Client: The target is a serine protease inhibitor of the potato inhibitor I family.

Target sequence: MSIECEGKSQWPELVGEQGTKAEATIERENPLVDAIIVTEGSSVILNFDCKRVWVWVDDCGVVTRIPMIG

Starting nanobody, numbered sequentially along its chain: QWQLVESGGGLVQAGGSLRLSCTASGFDVSENLMGWYRQTAGNEREWVAFIAYDGSTTYADSVKGRFTISRDNAKNTVYLQMNSLKPEDTAVYYCATFDFDDHGKASWGQGTPVTVSS

Predicted structure:
């Protein structure tokens, strides 16, 4: 029920950017979250976390999905 | 089976206009976030514009006032009207959508090249 996270919660404009640049942008625009870079195909924990943004990247480090809180 | 096909790119002089089209299949453009991106050789793809399912639009600062994104739901097509083109707008333009059931995974078209000569 009360899973309302504060601040900006998704960054569709960052798809296609370098993951390290996306990480820096995300944490600047919402200082309450940690952006965590993960490579496509990795297993990640499935719980929901308001302080976490997964930054999915390909083998070249390029963002492949909309980064969003969760 | 989500597919996007861009068209309308070409060579145009600075100050000119082009209209890009992106025809979708396998999903409805009216129910999905649709966007345009562009890419120059050796660089990352740069976001250009979005149209959300409610019809609201957003633009990168570099194109505000010059580019307009729109859609035609009956044709399942999204457009990018590009006016007052500059040589800096030279790029391959890509249409994109995002599968929120697959954590926002991007789907891309093949790209349509635009060259703006001075």
């Amino acid at each position: 029920m009360s899973i309302e996270c504060e601040g900006k919660s998704q960054w569709p404009e960052l798809v296609g950017e370098q993951g390290t640049k996306a990480e820096a942008t995300i944490e600047r625009e919402n200082p309450l979250v940690d952006a965590i870079i993960v490579t496509e195909g990795s297993s990640v924990i499935l719980n929901f976390d308001c302080k976490r943004v997964w930054v999915w990247v390909d083998d070249c480090g390029v963002v492949t999905r909309i980064p969003m809180i969760g | 089976q989500w597919q996007l096909v861009e068209s309308g790119g070409g060579l145009v002089q600075a100050g000119g206009s082009l209209r890009l089209s992106c025809t979708a299949s396998g999903f409805d453009v009216s129910e999905n976030l649709m966007g345009w991106y562009r890419q120059t050789a050796g660089n990352e793809r740069e976001w250009v514009a979005f149209i959300a399912y409610d019809g609201s639009t957003t633009y990168a600062d570099s194109v505000k006032g010059r580019f307009t994104i729109s859609r035609d739901n009956a044709k399942n097509t999204v457009y990018l009207q590009m006016n007052s083109l500059k040589p800096e707008d030279t790029a391959v333009y890509y249409c994109a959508t995002f599968d929120f059931d697959d954590h926002g995974k991007a789907s891309w078209g093949q790209g349509t090249p635009v060259t703006v000569s001075s």

Consultant: All structures and binding effects here are computed predictions, not measurements.

Client: The first step is F50Y, in the binder's CDR2. What happens?

Consultant: Predicted binding is about the same. Phe50 rests against the target's Pro12 and Glu13, while tyrosine keeps only Pro12. The added hydroxyl seems to offer nothing, so Phe50 stays.

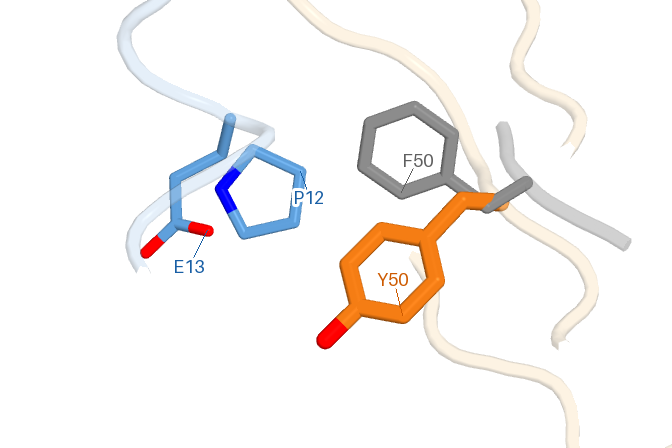
F50Y, with the old side chain gray, the new one orange, and target Pro12 and Glu13 blue. These views use one predicted model apiece and draw its polar contacts as dashes; the discussion ignores those that don't recur across predictions.

Client: What about F98I with G104R, in CDR3?

Consultant: That pair is expected to hurt. Phe98 lies against the target's Val15 and Ile66, and Gly104 forms a backbone hydrogen bond with that isoleucine. The variant has no reliable placement, and either swap could be responsible.

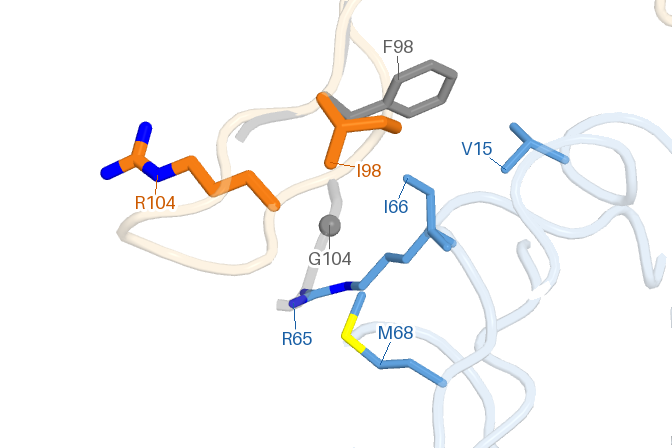
F98I and G104R overlaid on the earlier pose, near target Val15, Arg65, Ile66 and Met68.

Client: And F98L with F100Y?

Consultant: Predicted binding is weaker, and the new contacts are uncertain. The original phenylalanines cover a hydrophobic patch on the target, with Phe100 reaching its Ile66 and Met68. Removing one ring and making the other more polar may spoil that cover.

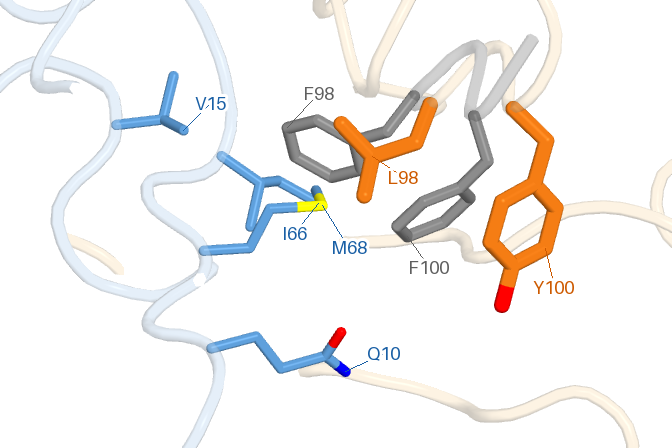
F98L and F100Y on the earlier pose, near target Val15, Ile66 and Met68.

Client: Suppose the swaps are F100S and G104S.

Consultant: They are predicted to destabilize the complex. No dependable pose emerges, but serine is probably too small and polar to replace Phe100 against target Ile66 and Met68. The effect of G104S cannot be separated out.

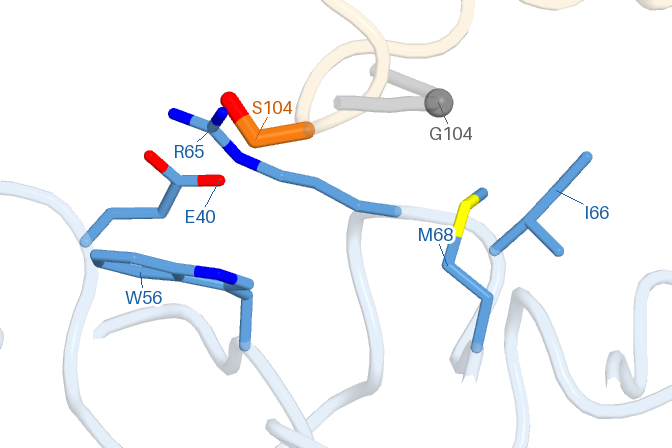
G104S on the earlier pose, near target Arg65, Ile66 and Met68.

Client: How do H103G and K105E fare, further along CDR3?

Consultant: This is expected to be a weaker binder, with unresolved contacts. His103 only grazes the target, and Lys105 sits against its like-charged Arg65. Reversing the charge looks attractive, but glycine may loosen the loop, or glutamate may fit poorly.

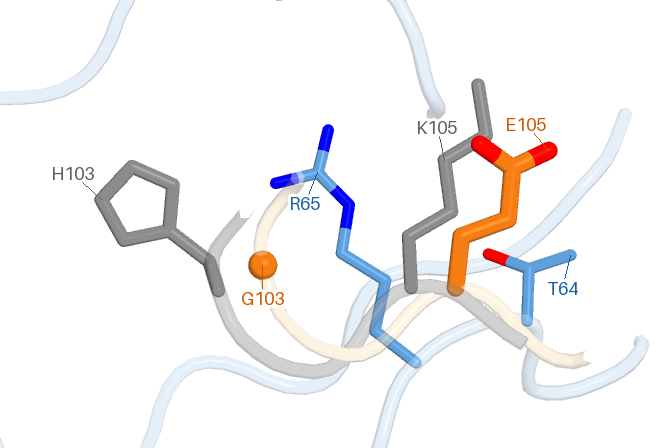
H103G and K105E beside target Thr64 and Arg65.

Client: What of L33F, in CDR1, with F98W?

Consultant: Together they are expected to hurt. Leu33 touches the target's Pro12, and Phe98 its Val15 and Ile66. Larger rings might crowd these sites, though the model is too uncertain to show it.

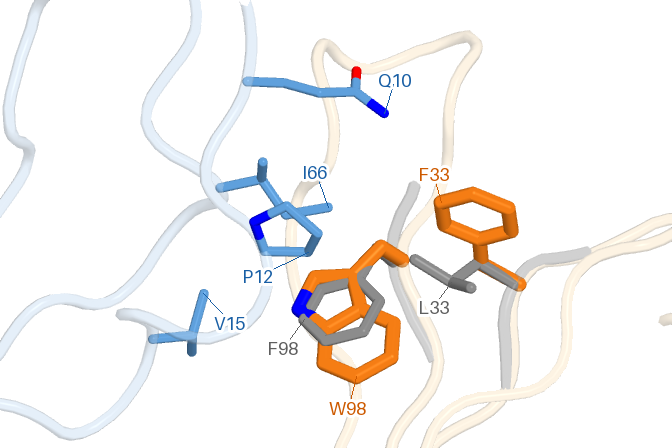
L33F and F98W on the earlier pose, near target Pro12, Val15 and Ile66.

Client: And F98N alone?

Consultant: Predicted binding weakens, leaving no trustworthy pose. A small polar amide is presumably a poor substitute for a ring covering target Val15 and Ile66.

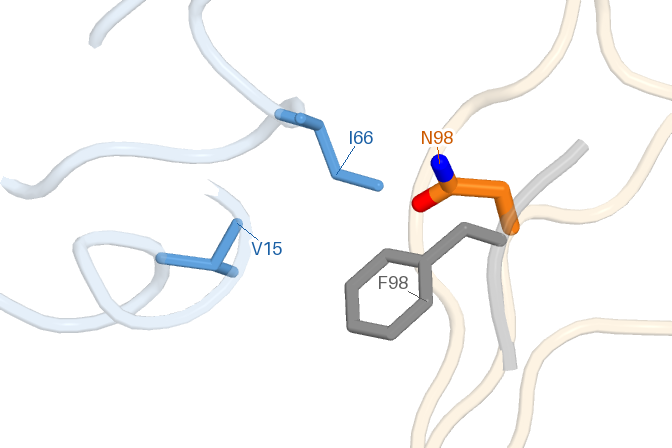
F98N on the earlier pose, near target Val15 and Ile66.

Client: The next step pairs D102E with G104A.

Consultant: Predicted binding is essentially unchanged, so neither is kept. Glu102 retains the backbone hydrogen bond to target Arg65 but loses aspartate's salt bridge. Ala104 keeps its bond to target Ile66 and adds packing there, while the binder's His103 settles against Arg65. The gains and loss may cancel.

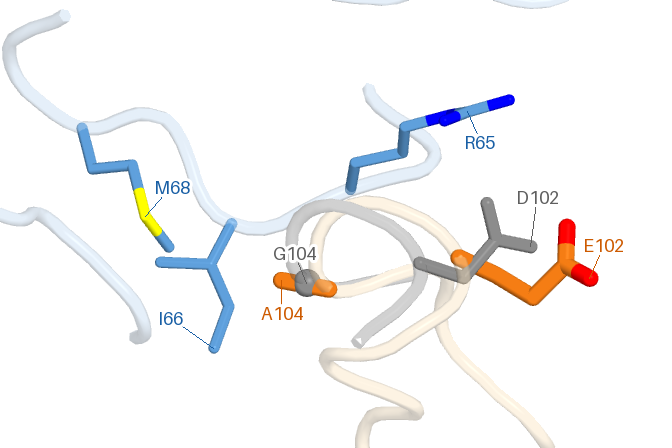
D102E and G104A beside target Arg65, Ile66 and Met68.

Client: What does G104Y do?

Consultant: It is predicted to destabilize the complex. Glycine's backbone pairs with target Ile66, and tyrosine may be too bulky for so close an approach, although its own placement is unclear.

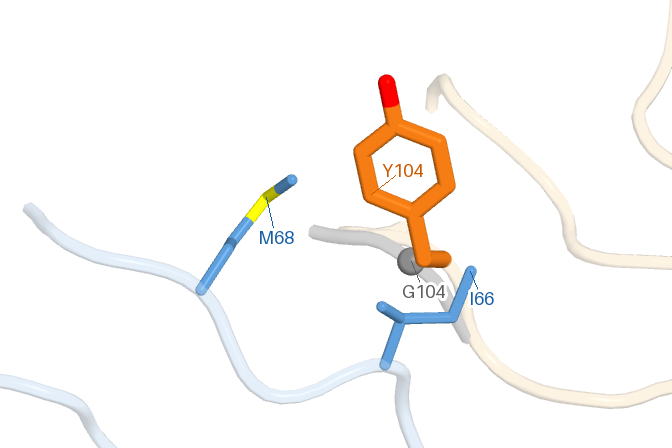
G104Y beside target Ile66 and Met68.

Client: How about F98V with D102Y?

Consultant: A weaker binder is expected, without a settled pose. The swaps remove both the ring on target Val15 and Ile66 and the charge paired with target Arg65. Either loss could matter.

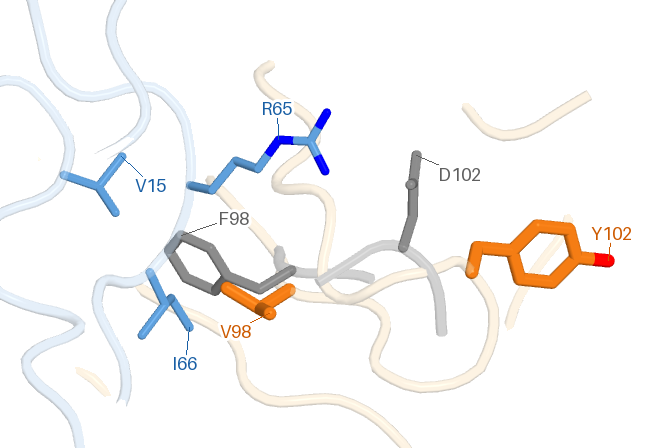
F98V and D102Y on the earlier pose, near target Val15, Arg65 and Ile66.

Client: And H103N with K105L?

Consultant: Predicted binding is far stronger, and this becomes the running best. Asn103 packs against target Arg65, which histidine only brushed, and Leu105 lies against target Thr64 and Arg65. Replacing lysine plausibly relieves repulsion while preserving nonpolar contact, though the gain belongs to the pair. It comes despite the binder's Tyr37 losing touch with target Val15.

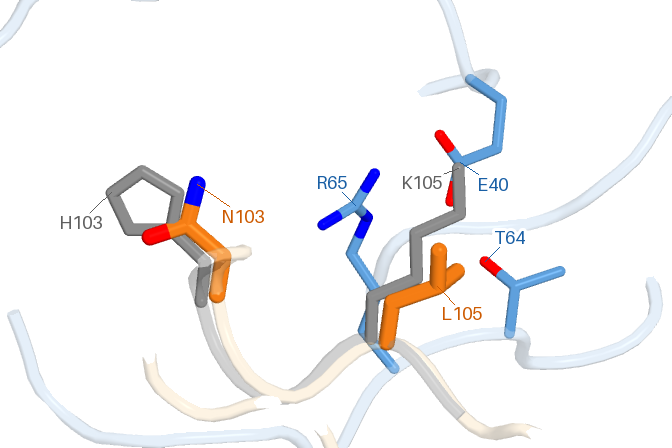
H103N and K105L beside target Glu40, Thr64 and Arg65.

Client: From there, what does L105G do?

Consultant: It is expected to hurt badly, and the pose becomes unreliable. Glycine has no side chain to lay against target Thr64 and Arg65, and it adds flexibility. Simply lacking a positive charge here is apparently not enough.

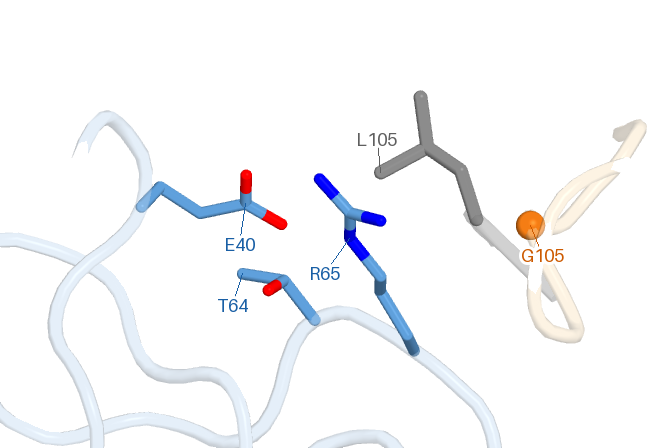
L105G beside target Glu40, Thr64 and Arg65.

Client: What about Y53S, in CDR2?

Consultant: That is expected to help, and it joins H103N and K105L in the running best. Neither tyrosine nor serine touches the target consistently, so the contacts don't explain the gain.

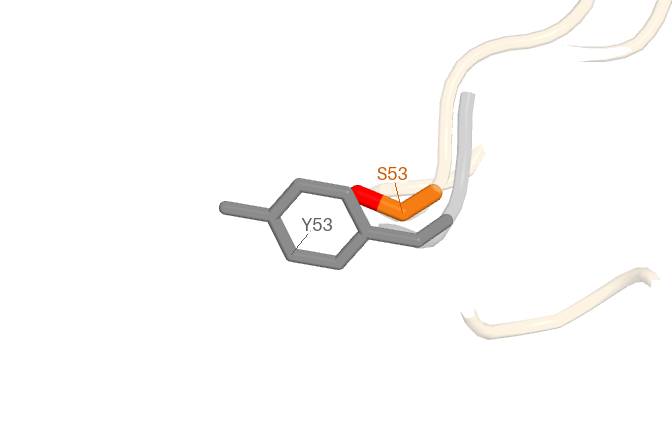
Y53S, with no target residue close enough to draw.

Client: And F98M?

Consultant: Predicted binding is much weaker, with no clear placement. Methionine is hydrophobic but flexible, which suggests that target Val15 and Ile66 favor phenylalanine's flat, rigid shape as well as its greasiness.

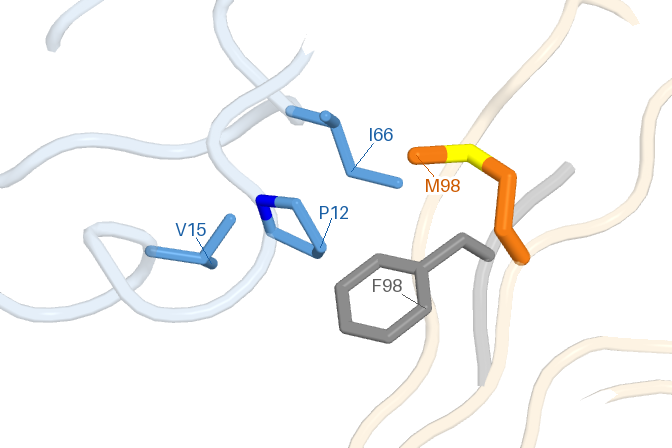
F98M on the earlier pose, near target Pro12, Val15 and Ile66.

Client: What happens with D102R and L105R?

Consultant: They are predicted to destabilize the complex. Arg105 gains a salt bridge to target Glu40 but puts positive charge beside target Arg65. That arginine also loses its salt bridge and hydrogen bond with binder position 102, and its packing with Asn103. The new ion pair seems insufficient compensation.

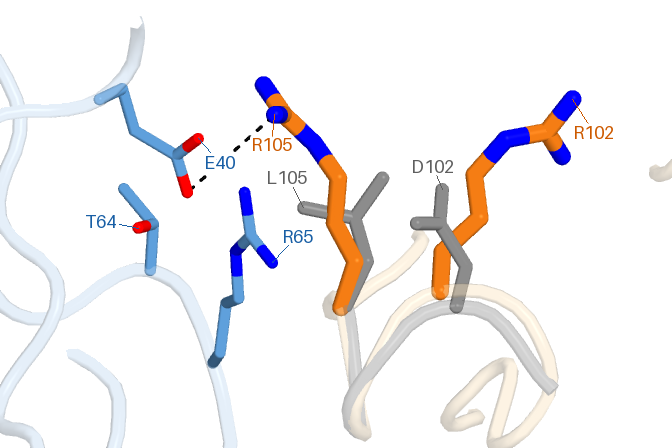
D102R and L105R beside target Glu40, Thr64 and Arg65.

Client: How does L105Q compare?

Consultant: It is expected to be a far weaker binder. Glutamine trades leucine's packing against target Arg65 for a hydrogen bond to it. Nonpolar contact appears to be worth more here, perhaps because an amide must give up bonds to water.

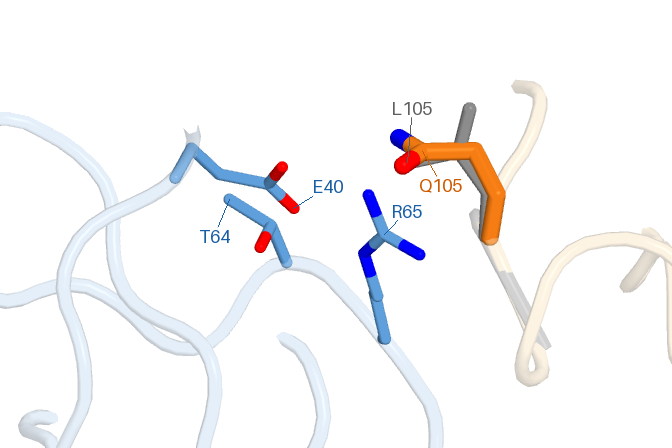
L105Q beside target Glu40, Thr64 and Arg65.

Client: And L33T with F50N?

Consultant: Predicted binding is much weaker. Leu33 and Phe50 both meet the target's Pro12, and Phe50 also its Glu13. The variant cannot be placed reliably, but smaller, more polar residues probably cover this helical spot poorly.

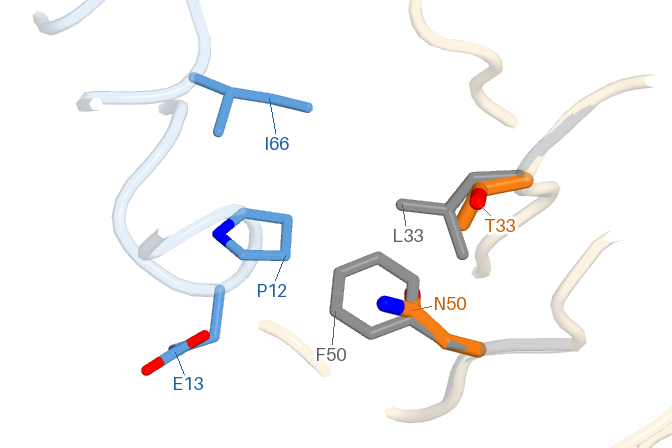
L33T and F50N on the earlier pose, near target Pro12, Glu13 and Ile66.

Client: What does D102W do by itself?

Consultant: It is expected to hurt. The backbone hydrogen bond to target Arg65 survives, but the salt bridge goes, as does packing by the binder's Asn103. Since the earlier glutamate variant lost that bridge without a net penalty, losing the charge altogether or disturbing the neighbor may matter more.

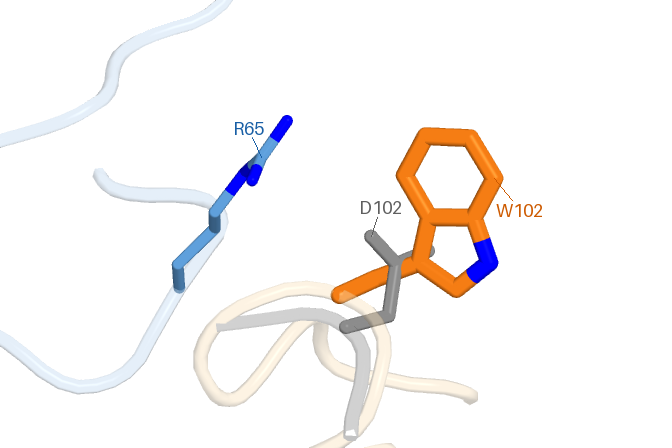
D102W beside target Arg65.

Client: And G104R with A106I?

Consultant: That is predicted to destabilize the complex greatly. Gly104 and Ala106 bond backbone to backbone with target Ile66 and Thr64, respectively. Bulky side chains may obstruct this pairing, though the new geometry is uncertain and neither swap is isolated.

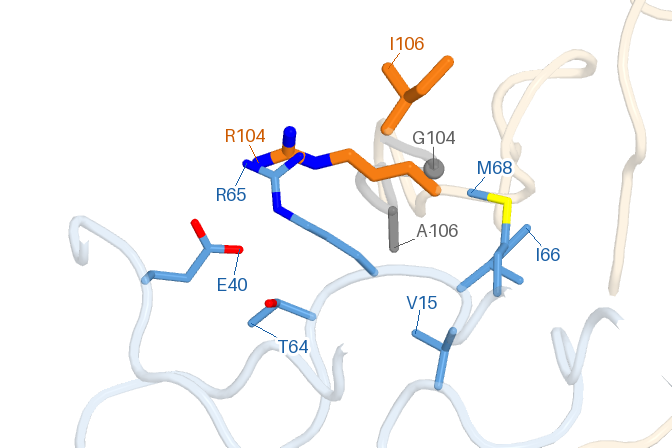
G104R and A106I on the earlier pose, near target Thr64, Arg65 and Ile66.

Client: Which design comes out best overall?

Consultant: The one carrying Y53S, H103N and K105L. Its predicted binding is far stronger than the start's, and its interface is modelled with confidence.

Its sequence: QWQLVESGGGLVQAGGSLRLSCTASGFDVSENLMGWYRQTAGNEREWVAFIASDGSTTYADSVKGRFTISRDNAKNTVYLQMNSLKPEDTAVYYCATFDFDDNGLASWGQGTPVTVSS

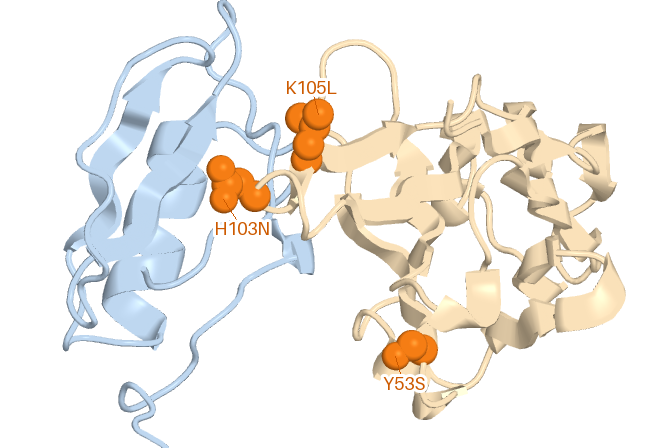
The final complex, with the target pale blue, the binder pale orange, and the side chains from Y53S, H103N and K105L as orange spheres.

Client: So what does this target want from a binder?

Consultant: The predictions favor hydrophobic cover at two sites: Phe98 and Phe100 over the target's Val15, Ile66 and Met68, and Leu33 and Phe50 around its Pro12. Around target Arg65, they favor acidic Asp102, compact Asn103 and nonpolar Leu105. Small residues at binder positions 104 and 106 appear to suit backbone pairing with target Ile66 and Thor64. Serine is preferred to tyrosine at 53, for reasons the contacts leave open.

The binder's framework adds contacts that no swap tests: Tyr37, Glu44, Arg45, Trp47 and Trp108 meet the target's stretch from Pro12 to Lys21.

The predictions argue against replacing Phe98, putting bulk at 104, making 33 and 50 small and polar together, or exchanging the acid at 102 for a large ring. At 105, they disfavor trading leucine's packing for glycine or glutamine, even when a new hydrogen bond is on offer.